Researcher: The target is a DUF4411 family protein from Betaproteobacteria: MSGVQPKVKYCIDTCAIVDAGERYYPIDVFPTFWDNLDGLAQSGRLKAPNMLVKELGKQTEAWRDWVYSRADLLLIPPDREFFSHLTDVVQVYESYNNGQFNMEKIGGDPFFIALAKQYHLTLITVENNRQGGFRIPHICKQLNIKTVTLLGLNRSENWKF

The starting binder is a nanobody, numbered sequentially: QVQLVESGGGLVQAGGSLRLACIASGRTSRIKAMAWFRQAPGKEREFVAAINWRSGNTYYGESVKGRFTISRDNAKNTVYLQMNRLKPEDTAVYFCAAAQVAGIYYDNEDAYKFWGQGTQVTVSS

Folding the sequences together gives this model.
């Protein structure tokens, strides 16, 4: 067996895709970023839980259409193992939220972490939560899940624009 | 560590009504949702109804919507399924299930960690 250097596989959360599309890399200005992201999706190195499309809603943005047209490449449906990982993630959240965690109110963050946990993915996310709530990087650290920002992704993949 | 025991099954005439109960015991404090599934002979298990334990929000399979009602009694750790206008097609073993996560996958049996033994419902024509 000649040298094996497994390439990093990623999970992208909702906030990261929205920030990319609306703030840092609008498709009309930075098409190369989205071509590179498509390269990850086509090679099976970029994944997301089905929760992603539910959080993006039905708005008519070019980056939303980019996601929807690649759903078969990106989305991993949940299985029994996923729900086992999700339970572990929720228990960590509950330890910080004094047992008051409610997934219907908090949104989909635990789903993205659970998928990254199940498949050993690096989670692409935003670092910042200024409201003092539970932050994805903090929860991921407790679960030994690696996270990167959009800038960290560019550096990890040596992407230049 | 959670036990679920169904009751209330039996034989009933088409057009009739029946009420199932499911009592949860053991370490129930982490139950986030409870549901009913059913399995007719030779068929796959089918989602019937679910309830979010904290909010009380309810969810129904298309084949039972408008006829069945799921409800809960938090003090007794019990979930109920009121089945009205029963049809022969409702004949099945009905299973109670409980999940330690609540979310958008209420109809996915893989989300439910704990299951009861089932109770038979038979609807005669």
């Amino acid at each position: 067996m000649s040298g094996v250097q497994p390439k990093v596989k990623y999970c992208i959360d909702t906030c990261a895709i929205v920030d990319a599309g609306e703030r840092y890399y609008p498709i009309d200005v930075f098409p190369t970023f989205w071509d590179n992201l498509d390269g990850l999706a086509q090679s099976g190195r970029l994944k997301a839980p089905n929760m992603l499309v539910k959080e993006l809603g039905k708005q008519t943005e070019a980056w939303r259409d980019w996601v929807y047209s690649r759903a078969d490449l990106l989305l991993i449906p949940p299985d029994r193992e996923f729900f086992s990982h999700l339970t572990d993630v929720v228990q960590v959240y509950e330890s910080y939220n004094n047992g008051q965690f409610n997934m219907e109110k908090i949104g989909g963050d635990p789903f993205f972490i659970a998928l990254a946990k199940q498949y050993h993915l690096t989670l692409i996310t935003v670092e910042n939560n200024r409201q003092g709530g539970f932050r994805i990087p903090h929860i991921c650290k407790q679960l030994n899940i690696k996270t990167v920002t959009l800038l960290g992704l560019n550096r990890s993949e040596n992407w230049k624009f | 560590q959670v036990q679920l025991v169904e009751s209330g099954g039996g034989l009933v005439q088409a057009g009739g009504s029946l009420r199932l109960a499911c009592i949860a015991s053991g370490r129930t404090s982490r139950i986030k949702a409870m549901a009913w599934f059913r399995q007719a002979p030779g068929k796959e298990r089918e989602f019937v109804a679910a309830i979010n334990w904290r909010s009380g929000n309810t969810y129904y399979g298309e084949s039972v919507k408008g006829r069945f009602t799921i409800s809960r009694d938090n003090a007794k750790n019990t979930v109920y399924l009121q089945m009205n206008r029963l049809k022969p097609e409702d004949t099945a073993v009905y299973f109670c299930a409980a999940a330690q996560v609540a979310g958008i996958y209420y109809d996915n049996e893989d989300a439910y960690k704990f299951w009861g033994q089932g109770t038979q419902v038979t609807v005669s024509s």

Modeller: All structures and outcomes here are computed predictions, not laboratory measurements.

Researcher: Should I expect mutating the binder's asparagine 52 to methionine, arginine 54 to serine and glycine 103 to arginine to boost binding?

Modeller: No, expect a decline. Neither design is placed reliably on the target, so contacts cannot explain it. The starting sequence remains the template for further mutations.

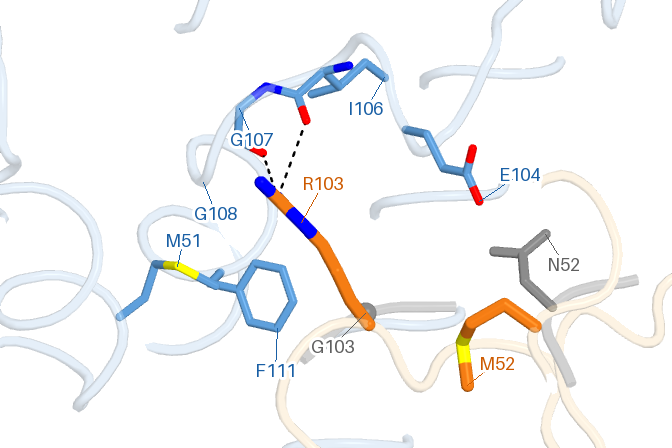
Glycine 103 to arginine and asparagine 52 to methionine (old side chains gray, new orange), with target Met51 and Phe111 in blue. In every panel, a dashed line is a polar contact in that particular model; a bond that most other predictions lack is treated as absent in the text.

Researcher: Predict which way isoleucine 104 to phenylalanine shifts affinity.

Modeller: Upward; predicted affinity rises, and this becomes the template. A credible pose appears, with Phe104 in CDR3 against target Met51 and Phe111. The flat ring probably fits these hydrophobic neighbours better than branched isoleucine.

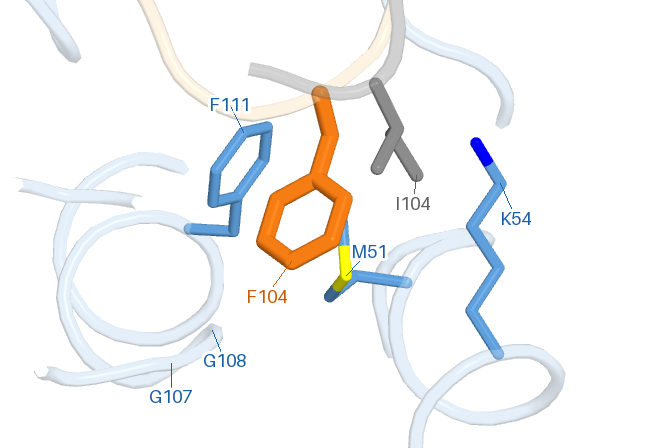
Isoleucine 104 to phenylalanine, with target Met51 and Phe111.

Researcher: Would valine 101 to glutamine, tyrosine 105 to valine and alanine 111 to aspartate strengthen the grip?

Modeller: No, the predicted grip weakens greatly, and the pose becomes uncertain. In the template, Val101 meets target Leu86 and Thr87, Ala111 meets target Phe83, and Tyr105 lies against target Pro78, Phe83 and Phe111. Adding polarity and removing a ring probably suit this greasy surface poorly.

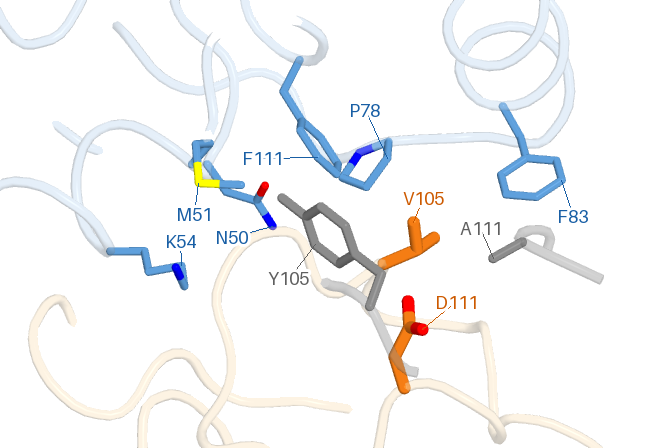
Tyrosine 105 to valine and alanine 111 to aspartate, with target Pro78 and Phe83.

Researcher: Will alanine 33 to aspartate, glutamine 100 to asparagine and valine 101 to leucine let the binder engage more strongly?

Modeller: Yes, far more strongly in the prediction, so all three enter the template. Leu101 keeps target Leu86 and reaches target Val90, Phe101 and Phe111, suggesting that it fills a hydrophobic patch better. Asp33 makes no stable contact, and position 100 still only grazes target Thr87. Elsewhere, binder Lys32 meets target Phe101, while Tyr105 and the Phe104 backbone gain hydrogen bonds to target Asn50 and Lys54, respectively. No single mutation can take the credit.

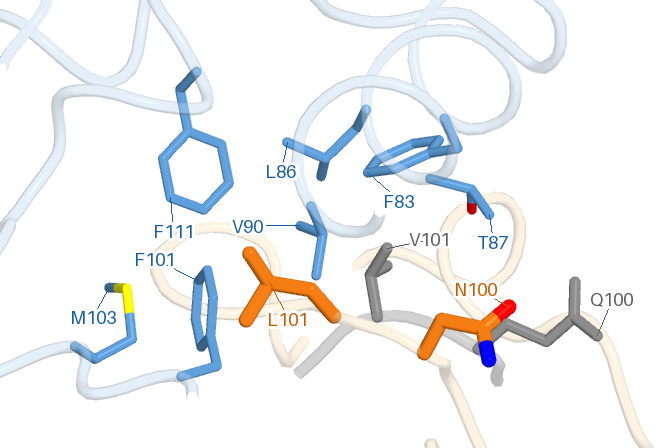
Valine 101 to leucine and glutamine 100 to asparagine, with target Leu86, Thr87 and Val90.

Researcher: Would arginine 30 to lysine, alanine 102 to serine and glycine 103 to arginine be worth keeping?

Modeller: No, predicted binding falls steeply, with no dependable pose. Binder Ala102 and Gly103 skim target Phe111, where larger, polar residues may not fit.

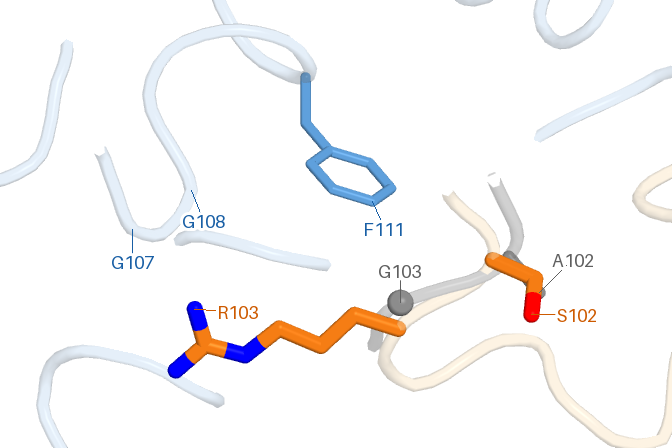
Glycine 103 to arginine and alanine 102 to serine, with target Gly107, Gly108 and Phe111.

Researcher: My colleague thinks serine 55 to glutamate, leucine 101 to phenylalanine and aspartate 110 to leucine weaken binding. Is that true?

Modeller: No, predicted binding is stronger, making this the template. Binder Phe101 keeps leucine's partners and adds target Met103, which binder Glu55 also meets. Leu110 gives up a salt bridge to target Arg80 and rests against target Asp79 and Phe83. Binder Asn100 settles against target Thr87, while binder Asn108 leaves target Phe83. Together, the added packing may outweigh the losses.

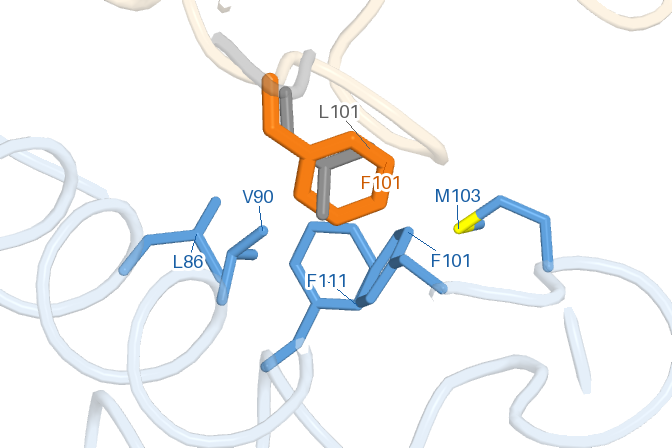
Leucine 101 to phenylalanine, with target Leu86, Val90 and Met103.

Researcher: Should I expect a boost from phenylalanine 101 to isoleucine, phenylalanine 104 to glutamate and lysine 113 to leucine?

Modeller: No, expect a large decline and an uncertain pose. Two well-packed rings disappear, and target Glu55, a neighbour of binder Phe104, could repel the new glutamate. Binder Lys113 has no lasting contact to lose.

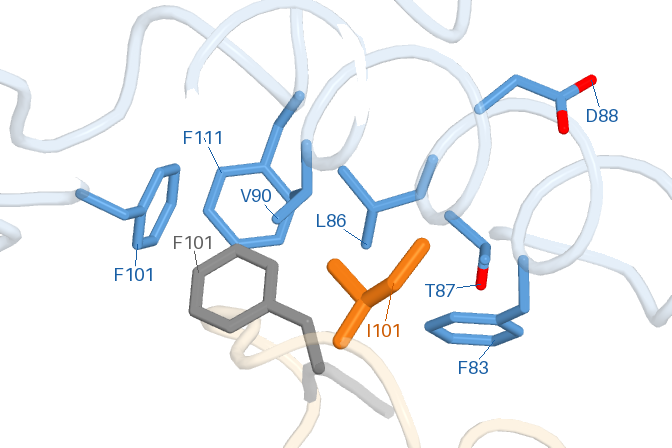
Phenylalanine 101 to isoleucine, overlaid on the template's pose, with target Leu86 and Val90.

Researcher: Which way does affinity move with lysine 32 to arginine, phenylalanine 101 to proline and alanine 102 to glycine?

Modeller: Sharply downward, by prediction. Arg32 lacks lysine's salt bridge to target Glu94, and Pro101 loses target Phe101, Met103 and Phe111. Hydrogen bonds to target Lys54 and Asn50 also go, perhaps because proline and glycine reshape CDR3.

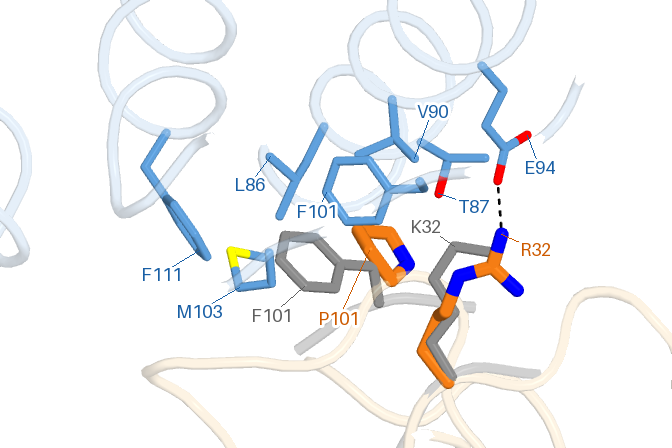
Phenylalanine 101 to proline and lysine 32 to arginine, with target Val90 and Glu94.

Researcher: Would glycine 103 to leucine, tyrosine 105 to glutamine and leucine 110 to proline tighten the grip?

Modeller: No, the modelled grip is far weaker, without a trustworthy pose. Binder Tyr105 combines broad hydrophobic packing with hydrogen bonds to target Asn50 and Met51, a pairing glutamine probably cannot reproduce. The other mutations may strain the loop.

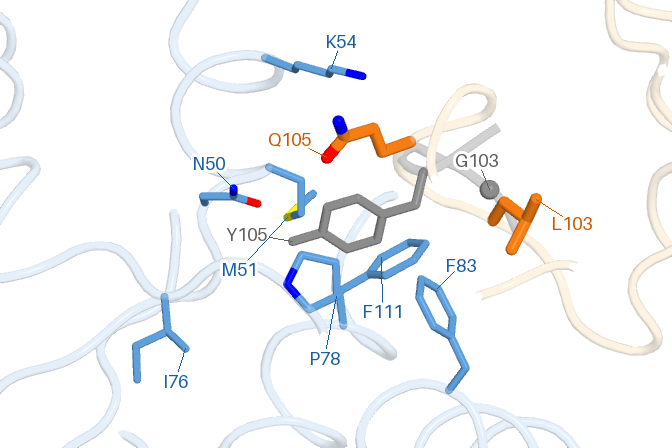
Tyrosine 105 to glutamine and glycine 103 to leucine, overlaid on the template's pose, with target Asn50 and Phe111.

Researcher: Will glycine 103 to asparagine alone make the binder engage more strongly?

Modeller: No, far less strongly in the prediction. Asn103 gains packing against target Met103 and Phe111, while binder Asn100 loses its packing against target Thr87. That hardly explains the drop; the loop may need glycine's small size or backbone freedom.

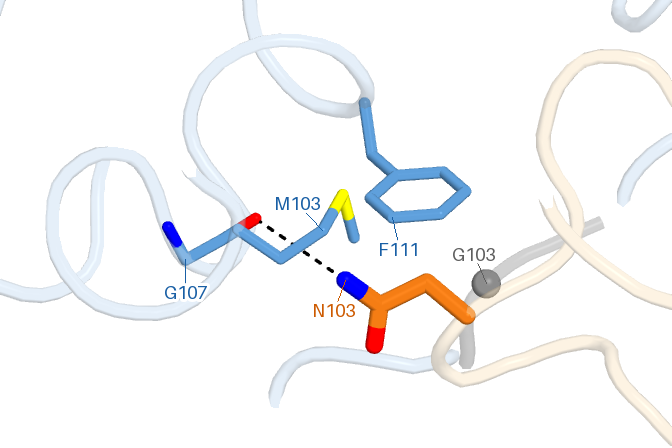
Glycine 103 to asparagine, with target Met103 and Phe111.

Researcher: Is phenylalanine 104 to histidine worth adopting?

Modeller: No, predicted binding declines. His104 retains target Met51 and Phe111 and its backbone hydrogen bond, but loses packing with target Lys54, Glu55 and Gly108. The smaller, more polar ring seems to fill the site less well.

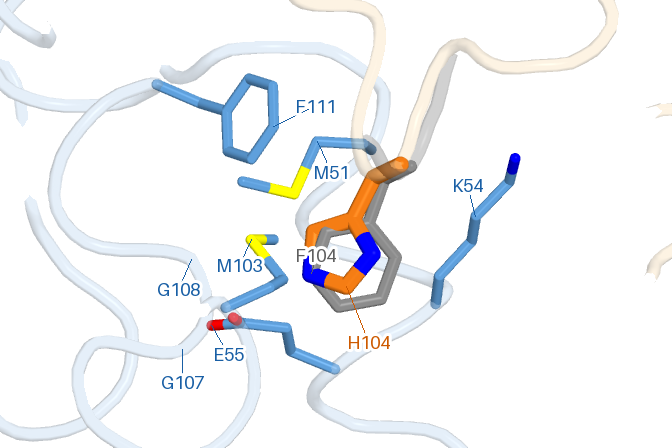
Phenylalanine 104 to histidine, with target Met51, Lys54 and Glu55.

Researcher: Does binding suffer, as my colleague suspects, with glutamate 55 to methionine, phenylalanine 104 to tyrosine and alanine 111 to isoleucine?

Modeller: Yes, predicted binding is much poorer, and the placement is unreliable. The added hydroxyl may crowd the site around target Met51 and Gly108, or isoleucine may crowd target Phe83. Binder Glu55's contact with target Met103 could matter too.

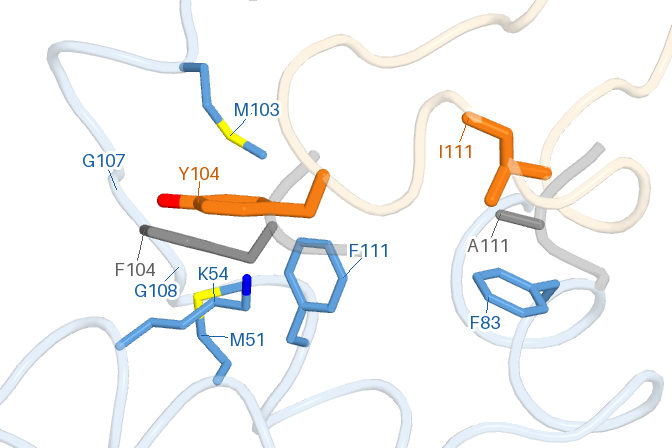
Phenylalanine 104 to tyrosine and alanine 111 to isoleucine, with target Met51 and Phe83.

Researcher: Should I expect gains from phenylalanine 101 to isoleucine, tyrosine 106 to histidine and leucine 110 to aspartate?

Modeller: No, expect a steep decline. Asp110 restores the salt bridge to target Arg80, but Ile101 misses target Met103 and Phe111, and His106 loses a glancing contact with target Lys54. Binder Phe104 also leaves target Phe111, and Tyr105 loses a hydrogen bond. The charge pair apparently cannot compensate.

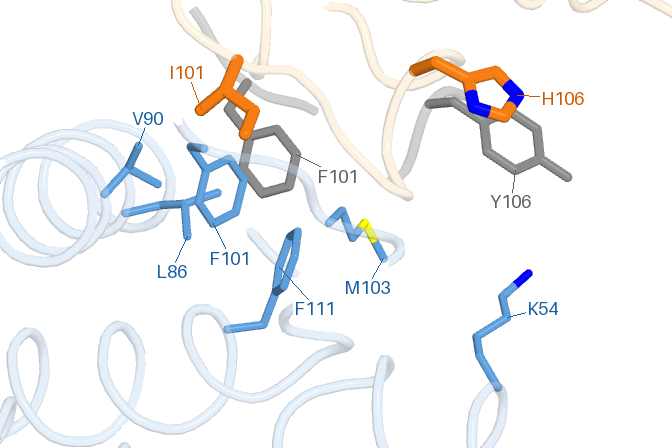
Phenylalanine 101 to isoleucine and tyrosine 106 to histidine, with target Lys54, Met103 and Phe111.

Researcher: Predict the affinity shift for lysine 32 to tyrosine, arginine 54 to leucine and alanine 111 to tyrosine.

Modeller: Far downward, with no convincing predicted pose. Tyrosine cannot replace binder Lys32's salt bridge to target Glu94, and a ring at binder position 111 may collide with target Phe83.

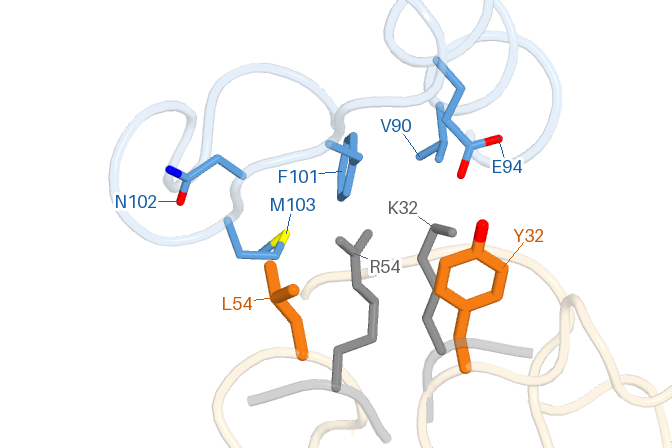
Lysine 32 to tyrosine and arginine 54 to leucine, overlaid on the template's pose, with target Glu94 and Phe101.

Researcher: Would arginine 30 to glutamate, phenylalanine 101 to tyrosine and tyrosine 105 to phenylalanine strengthen the grip?

Modeller: No, the computed grip weakens greatly. Glu30 forfeits arginine's salt bridge to target Glu94, and Tyr101 loses target Phe101. Phe105 keeps tyrosine's packing but not its hydrogen bonds to target Asn50 and Met51. The hydroxyl probably matters, though this design does not isolate it.

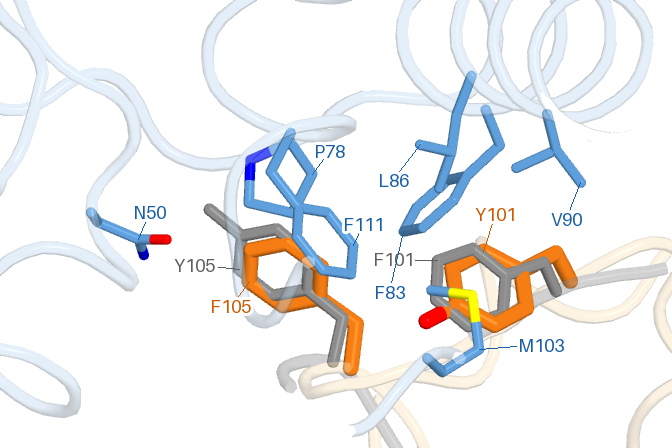
Tyrosine 105 to phenylalanine and phenylalanine 101 to tyrosine, with target Asn50, Phe83 and Val90.

Researcher: Will arginine 30 to leucine, glutamate 55 to glycine and alanine 111 to phenylalanine give stronger engagement?

Modeller: No, expect far weaker engagement, with the pose in doubt. The side chains that meet target Glu94 and Met103 from positions 30 and 55 are gone, and the new ring may be too bulky beside target Phe83.

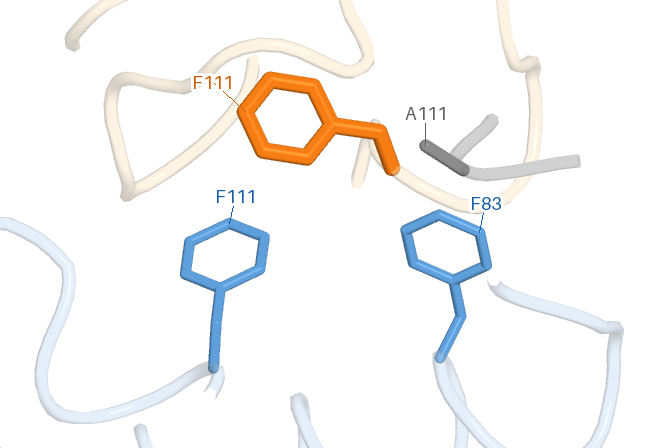
Alanine 111 to phenylalanine, with target Phe83 and Phe111.

Researcher: Are asparagine 100 to glycine, tyrosine 105 to methionine and tyrosine 106 to phenylalanine worth keeping?

Modeller: No, predicted binding drops heavily. Met105 loses tyrosine's hydrogen bonds and its packing with target Met51 and Phe82. Gly100 only brushes target Thr87, Phe106 has no stable partner, and binder Lys32 and Leu110 shed some packing. New hydrogen bonds from binder Arg30 and Arg54 to target Gln91 and Gly99 apparently fall short of compensating.

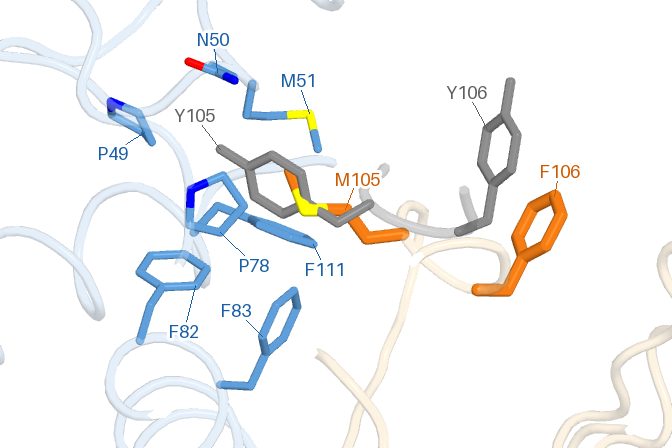
Tyrosine 105 to methionine and tyrosine 106 to phenylalanine, with target Asn50, Met51 and Phe82.

Researcher: Which design is best overall?

Modeller: The current template, carrying Asp33, Glu55, Asn100, Phe101, Phe104 and Leu110, is predicted to bind far better than the start: QVQLVESGGGLVQAGGSLRLACIASGRTSRIKDMAWFRQAPGKEREFVAAINWREGNTYYGESVKGRFTISRDNAKNTVYLQMNRLKPEDTAVYFCAAANFAGFYYDNELAYKFWGQGTQVTVSS

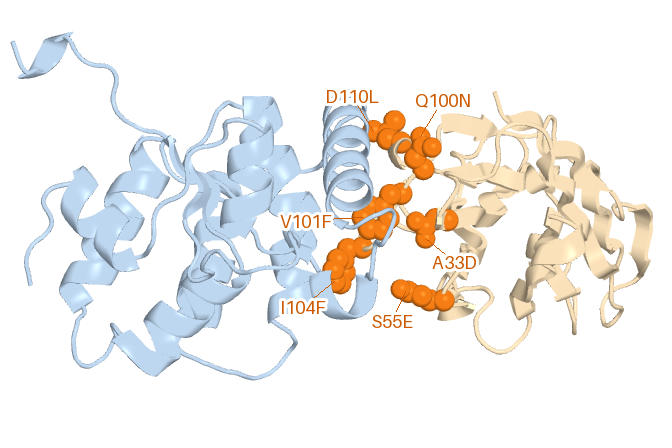
The final complex, with the target pale blue, the binder pale orange and mutated side chains as orange spheres.

Researcher: What does this target want from a binder?

Modeller: The predictions favor an aromatic CDR3: Phe101 on the hydrophobic patch around target Leu86 and Val90, Phe104 against target Met51, and Tyr105 packing beside target Phe83 while hydrogen bonding to target Asn50 and Met51. Each ring also meets target Phe111.

Around that core, they favor binder Arg30 and Lys32 pairing with target Glu94, glycine at 103, and probably a small residue at 111, with supporting packing from binder Glu55, Asn100 and Leu110. They disfavor shrinking the rings, making the phenylalanines more polar, or adding bulk at binder positions 103 and 111. Only positions 103 and 104 are mutated alone, so the other preferences are less certain.